Student: How can a nanobody cover a site that mixes aromatic rings, which are best shielded from water, with charged groups, which are costly to bury? The target is a DUF1905 domain-containing protein from Micrococcaceae.

Target sequence: MSESYEFRAPLWLYPGESAWHFITLPVDIADEIREESAGFRRGFGSVKVTADIAGHQWQTSIFPDTGSGSYLLPVKRAVRAAARIAAGDDVDVRLVVITT

Starting nanobody: EVQLVESGGGVVQPGGSLRLSCAASGFTSSIIAMSWVRQAPGKGPEWVSSILVPRDSKLYADSVKGRFTISRDNSKNTLYLQMNSLRPEDTALYYCAKEDVSDDGDKIYSSQGTLVTVSS

Tutor: Every structure and outcome here comes from a prediction model, and none is measured. Numbering runs sequentially along each chain, without an antibody scheme. At the start, the binder covers target Trp20, Phe22, Phe44 and Phe63, and forms salt bridges with target Asp65, Lys76 and Arg77. Each variant is compared with the reference, meaning the best design so far.

Student: Binder Ala33 rests against target Phe63. What does Ala33Phe do?

Tutor: It is predicted to stabilize the complex, and this variant becomes the reference. The ring keeps target Phe63 and also reaches Phe44, Gly45, Ser46 and Pro64, probably filling space that a methyl group leaves empty. Binder Ser35 gains a hydrogen bond to the target's Phe44 backbone, while binder Ile31 takes over from Ile32 against target Trp20 and Phe22.

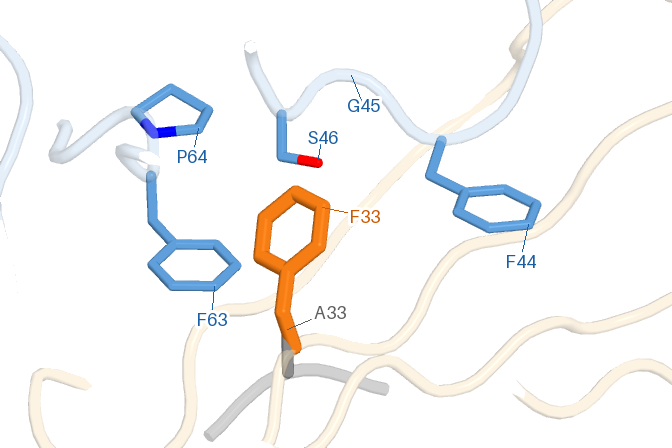
Ala33Phe, with the old side chain gray, the new one orange, and target Phe44, Gly45, Ser46, Phe63 and Pro64 blue. These views use one predicted model apiece and draw its polar contacts as dashes; the text goes by what most predictions agree on, which may be fewer bonds.

Student: What about Ser50Tyr, Lys58Ser and Glu99Leu together? Ser50 grazes target Phe44, the Lys58 backbone hydrogen-bonds to target Thr66, and Glu99 bonds to target Ser46 and Ser61 while touching Phe63.

Tutor: The variant is far less likely to bind, by the model, and has no reliable placement. Leucine cannot make glutamate's hydrogen bonds, and tyrosine may crowd the interface, but the effects cannot be separated.

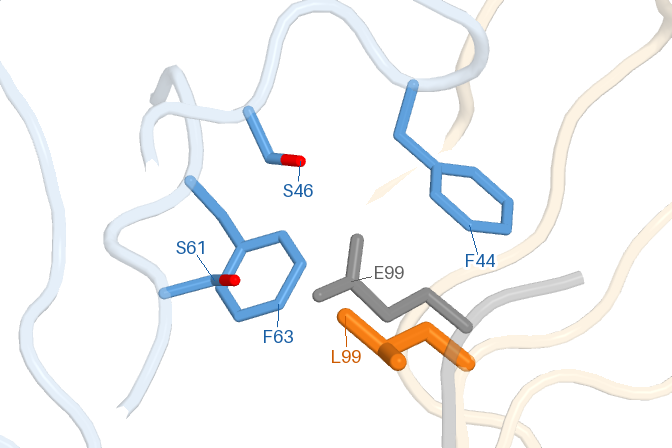
Glu99Leu beside target Phe44, Ser46, Ser61 and Phe63.

Student: Binder Pro54 touches target Tyr14 and bonds to it through the backbone. How does Pro54Val fare?

Tutor: It is predicted to be harmless, with no clear gain, so the reference keeps proline. Valine preserves both interactions and adds target Phe22, while binder Val101 loses its packing against target Trp20. These shifts may cancel.

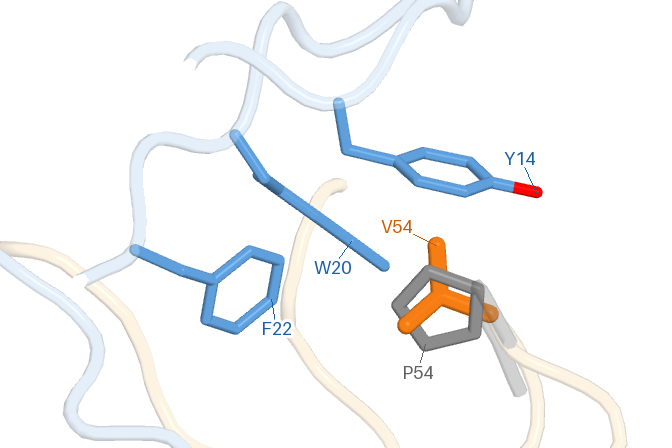
Pro54Val with target Tyr14, Trp20 and Phe22.

Student: And Phe33Trp, Val53Pro and Ile108Thr? Phe33 lies between the target's Phe44 loop and Phe63, Val53 has no steady partner, and Ile108 touches target Phe44.

Tutor: Together they are predicted to impair binding severely, and no convincing complex emerges. Tryptophan might be too large, or proline might distort its loop, though neither is tested alone.

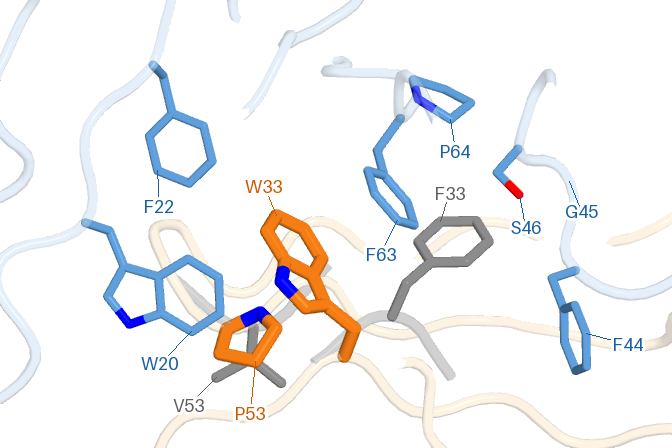
Phe33Trp and Val53Pro among target residues including Trp20, Phe22, Phe44 and Phe63.

Student: Suppose that same ring is replaced through Phe33Asn, alongside Ser57His and Lys58Arg. Ser57 hydrogen-bonds to target Asp65, and both it and Lys58 bond to target Thr66.

Tutor: This set is predicted to be very harmful. The model cannot place the binder with confidence. Losing the ring's packing is a plausible cause, as is disturbing the serine's bonds.

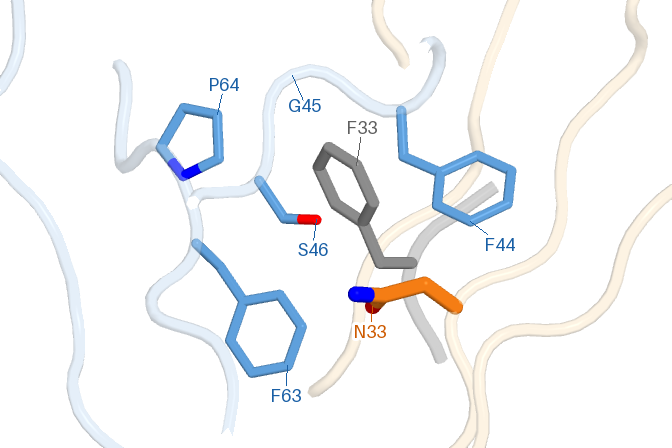
Phe33Asn with target Phe44, Gly45, Ser46, Phe63 and Pro64.

Student: What happens with Ser30Asn, Pro54Val and Ile108Thr? Ser30 only brushes target Ser18 and Trp20, Pro54 sits on target Tyr14, and Ile108 on target Phe44.

Tutor: They are predicted to improve binding greatly, and all three enter the reference. Asn30 hydrogen-bonds to target Ser18, Val54 nestles against target Tyr14, Phe22 and Leu72, and Thr108 still meets target Phe44. Binder Ile32 returns to the target's aromatic rings in place of Ile31, and binder Phe33 loses touch with target Phe44. Since Pro54Val alone makes little difference, the gain probably involves the other changes or the combination.

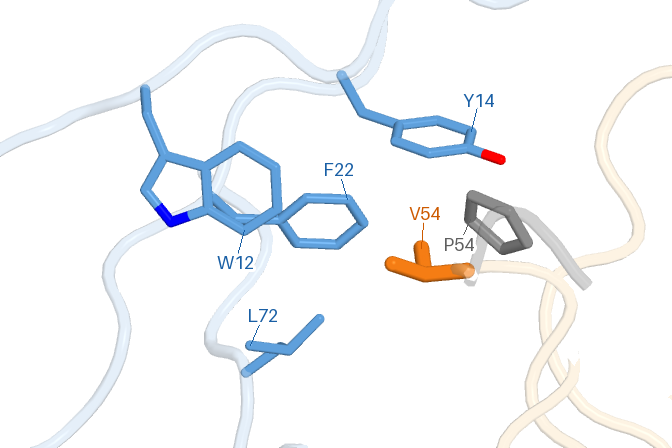
Pro54Val with target Trp12, Tyr14, Phe22 and Leu72.

Student: Consider Leu52Phe, Arg55Ala and Val101Ile. Leu52 contacts target Phe63, Asp65 and Leu72, and Arg55 forms a salt bridge with that aspartate. Val101 touches target Phe63 and Pro74, with a backbone bond to target Trp20.

Tutor: The combination is predicted to destabilize the complex strongly. Phe52 meets target Phe22, Phe63 and Leu72, Ala55 makes hardly any contact, and Ile101 touches target Trp20 without the backbone bond. Binder Ile32 again yields to Ile31, so the larger side chains may be shifting the fit.

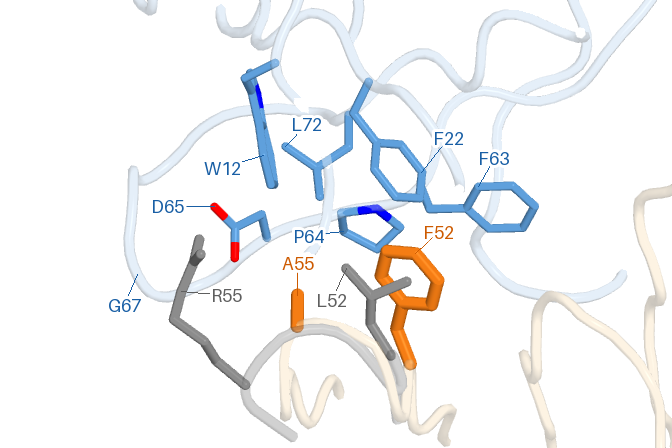
Leu52Phe and Arg55Ala near target Phe22, Phe63, Asp65 and Leu72.

Student: How about Asn30Pro, Arg55His and Ser102Phe? Asn30 bonds to target Ser18, Arg55 pairs with target Asp65, and Ser102 just reaches target Lys76.

Tutor: By the model, this variant is less likely to bind. Pro30 lies against target Ser18 and Trp20, His55 hydrogen-bonds to target Asp65, and Phe102 meets target Trp20, Phe22 and Pro74. However, binder positions 29 and 30 both lose hydrogen bonds to target Ser18, and the salt bridge goes. The added packing may not repay those losses.

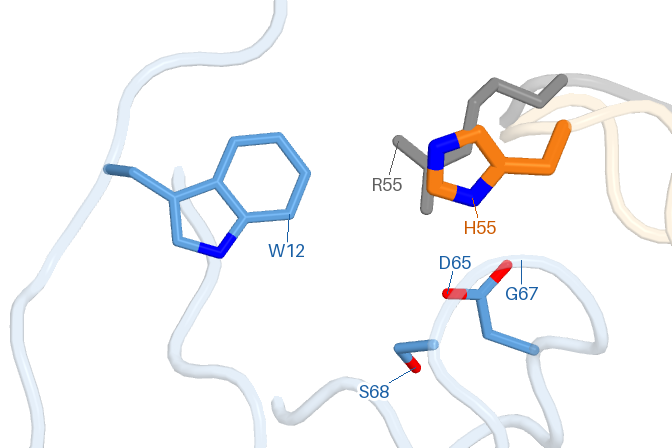
Arg55His beside target Trp12, Asp65, Gly67 and Ser68.

Student: Binder Thr108 touches target Phe44. What if Thr108Ile restores the original residue?

Tutor: That is predicted to be harmful, which shows that threonine contributes in this reference. Isoleucine still touches target Phe44, so the local contacts do not explain it. Farther away, binder Val53 loses its contact with target Trp20 and binder Val101 its backbone bond to it, suggesting a small shift in seating.

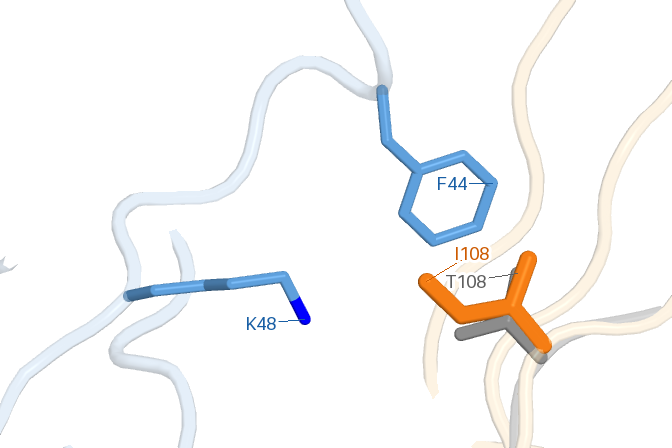
Thr108Ile with target Phe44 and Lys48.

Student: Binder Val101 has that bond to target Trp20 and leans on target Phe63 and Pro74. What does Val101Trp give?

Tutor: It is predicted to impair binding. The indole reaches target Trp20, Pro74, Val75 and Lys76, but gives up Phe63 and the backbone bond. The binder's bonds to target Ser18 also disappear. A compact residue seems to seat this loop better.

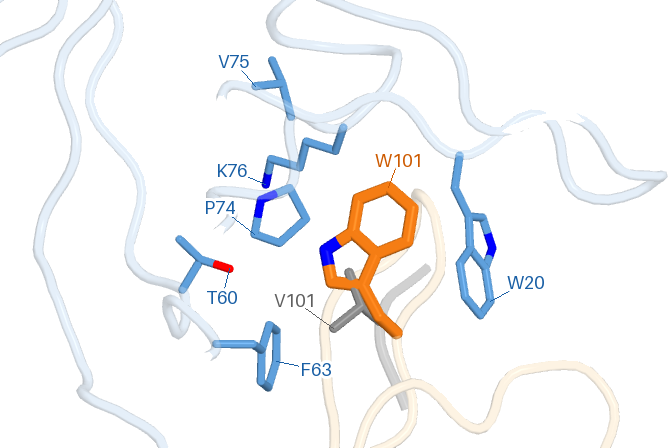
Val101Trp among target Trp20, Phe63, Pro74, Val75 and Lys76.

Student: And Leu52Arg, where leucine lies against target Phe63, Asp65 and Leu72?

Tutor: The binder becomes much less likely to bind, by the model, with no dependable arrangement to inspect. Although an aspartate is nearby, arginine probably brings too much length and charge into a largely nonpolar spot.

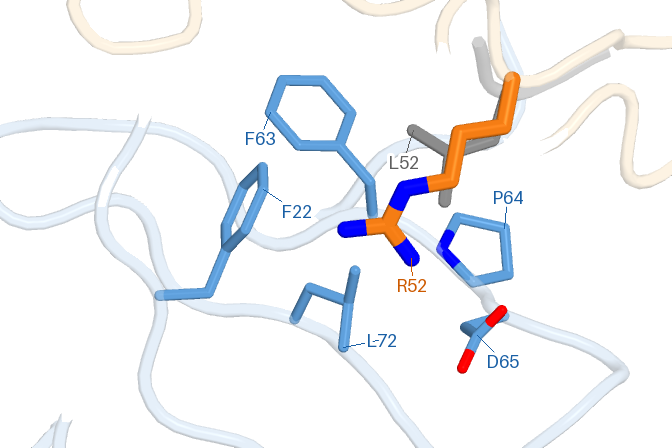
Leu52Arg laid onto the earlier design's pose, with target Phe22, Phe63, Asp65 and Leu72.

Student: Binder Asp103 lies against target Arg77, forming a salt bridge and a hydrogen bond to its backbone. What follows from Asp103Trp?

Tutor: It is predicted to destabilize the complex greatly. Tryptophan finds no lasting contact with the target. The likely reason is that a small carboxylate satisfies both the arginine's charge and its backbone, which an indole cannot do.

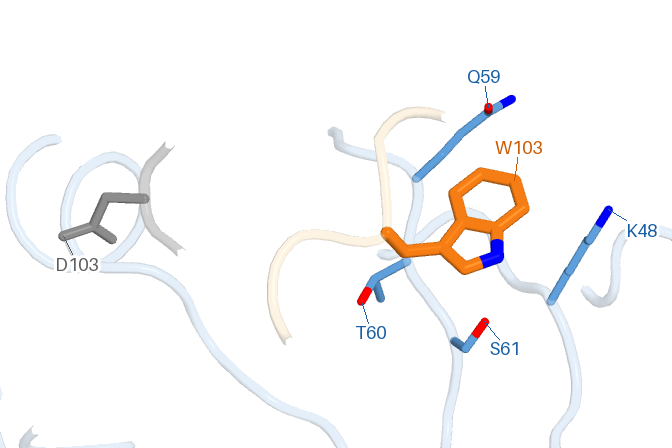
Asp103Trp, with the old binder laid onto the new pose, near target Lys48, Gln59, Thr60 and Ser61.

Student: Binder Asp100 has no steady contact with the target. What about Asp100Ser?

Tutor: The change is predicted to be helpful, and it joins the reference. Serine has no steady partner either, so contacts do not explain the gain. Removing a charge close to binder Glu99 and Asp103 might ease repulsion within the loop, but that is conjecture.

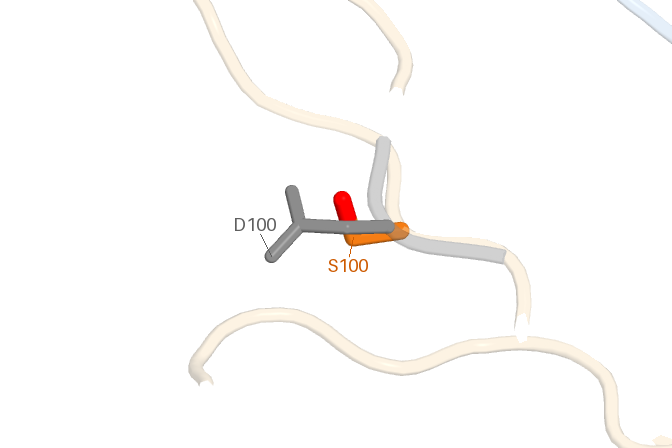
Asp100Ser, with no target residue close enough to be drawn.

Student: Binder Ser57 now touches target Asp65 and hydrogen-bonds to the backbone and side chain of target Thr66. How does Ser57Asp do?

Tutor: Predicted binding is about the same, and serine stays. Aspartate keeps both bonds and packs against target Thr66, perhaps offsetting the cost of sitting near the like charge of target Asp65.

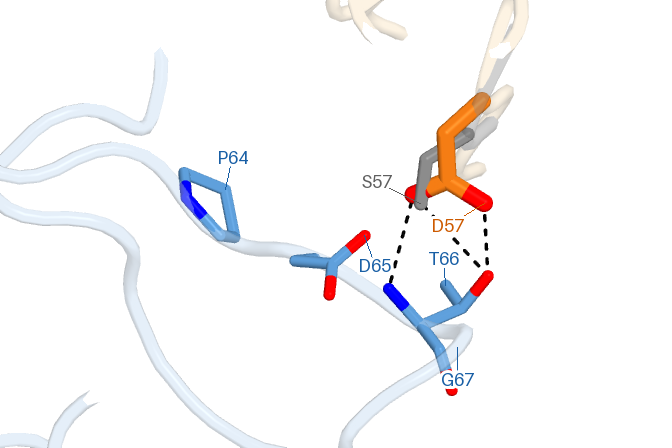
Ser57Asp beside target Pro64, Asp65, Thr66 and Gly67.

Student: Binder Phe33 covers target Gly45, Ser46, Phe63 and Pro64. What does Phe33Ile do?

Tutor: It is predicted to impair binding sharply. Isoleucine retains target Phe63 and Pro64 but misses Gly45 and Ser46. Binder Trp47 also loses its bond to the target's Phe44 backbone, although binder Ser50 gains one. Being hydrophobic is apparently not enough here without the ring's reach and flat shape.

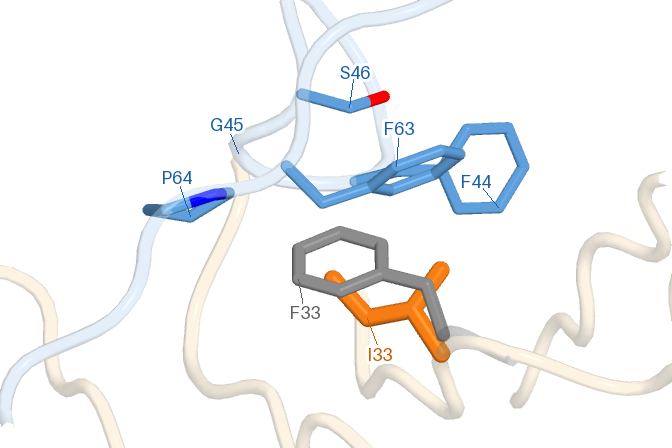
Phe33Ile with target Phe44, Gly45, Ser46, Phe63 and Pro64.

Student: Arg55Glu reverses the charge of the binder residue paired with target Asp65. What is the result?

Tutor: It is predicted to be harmless, though no better, so arginine remains. Glu55 loses the salt bridge and only skims target Tyr14, while binder Asp106 gains a salt bridge with target Lys76. That may compensate, or the original pair may simply contribute little.

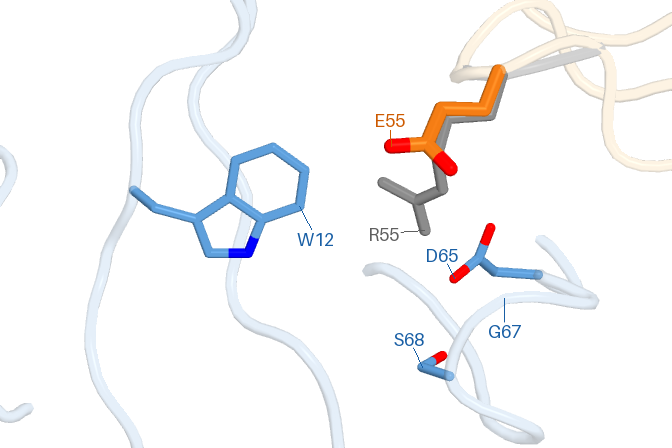
Arg55Glu near target Trp12, Asp65, Gly67 and Ser68.

Student: Binder Val54 sits against target Tyr14, Phe22 and Leu72. What about Val54Ser?

Tutor: This is predicted to be highly harmful. Serine makes a backbone bond to target Tyr14 but loses valine's packing. Binder Asn30 lets go of target Ser18, and binder Ile31 displaces Ile32. Since proline and valine both serve here, the position probably needs nonpolar bulk.

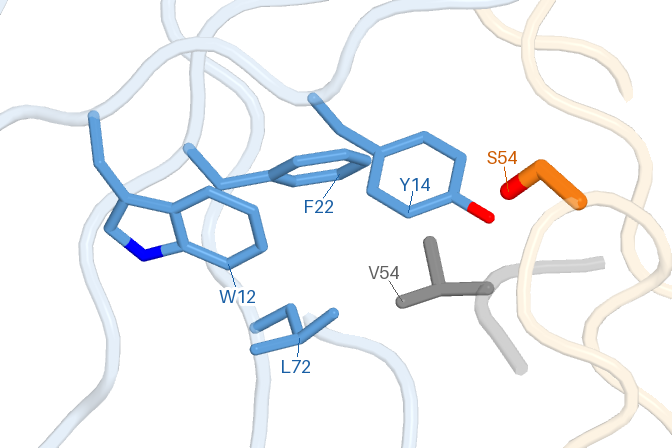
Val54Ser with target Trp12, Tyr14, Phe22 and Leu72.

Student: Which design comes out best overall?

Tutor: The one carrying Ser30Asn, Ala33Phe, Pro54Val, Asp100Ser and Ile108Thr. By the model it is far more likely to bind than the start, and its interface is predicted with confidence.

Final sequence: EVQLVESGGGVVQPGGSLRLSCAASGFTSNIIFMSWVRQAPGKGPEWVSSILVVRDSKLYADSVKGRFTISRDNSKNTLYLQMNSLRPEDTALYYCAKESVSDDGDKTYSSQGTLVTVSS

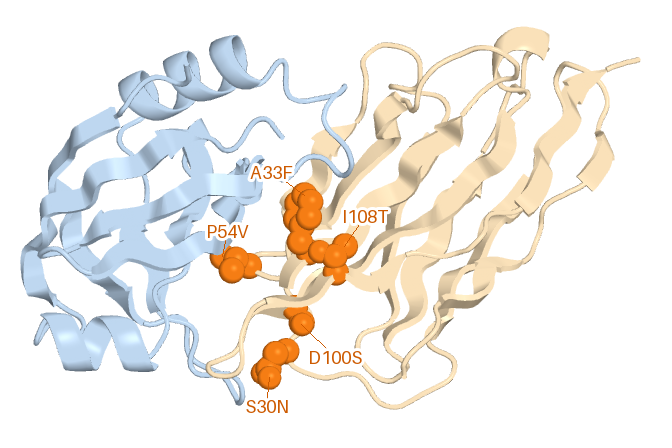
The whole final complex, with the target pale blue, the binder pale orange, and side chains that differ from the start as orange spheres.

Student: So what does this target want from a binder?

Tutor: The predictions favor a closely fitted nonpolar core. On the binder, that means phenylalanine at 33 to span target Gly45, Ser46 and Phe63, leucine at 52 against target Phe63 and Leu72, a compact nonpolar residue at 54 beside target Tyr14, and valine at 101 near target Trp20 and Pro74. Binder Ile32 and Trp47 also cover the target's rings, though neither is varied.

Around that core, they favor binder Asp103 paired with target Arg77, threonine over isoleucine at binder 108, and serine over aspartate at binder 100. The hydrogen bonds from binder Asn30 and Glu99 look worth keeping, although no variant isolates them. Binder positions 55 and 57 are more forgiving, since each tolerates an acidic residue.

The predictions argue against arginine at 52, serine at 54, isoleucine at 33, and tryptophan at 101 or 103. On this surface, added bulk is expected to help where it fills a gap, and to hurt where it costs the binder well-placed packing or polar bonds.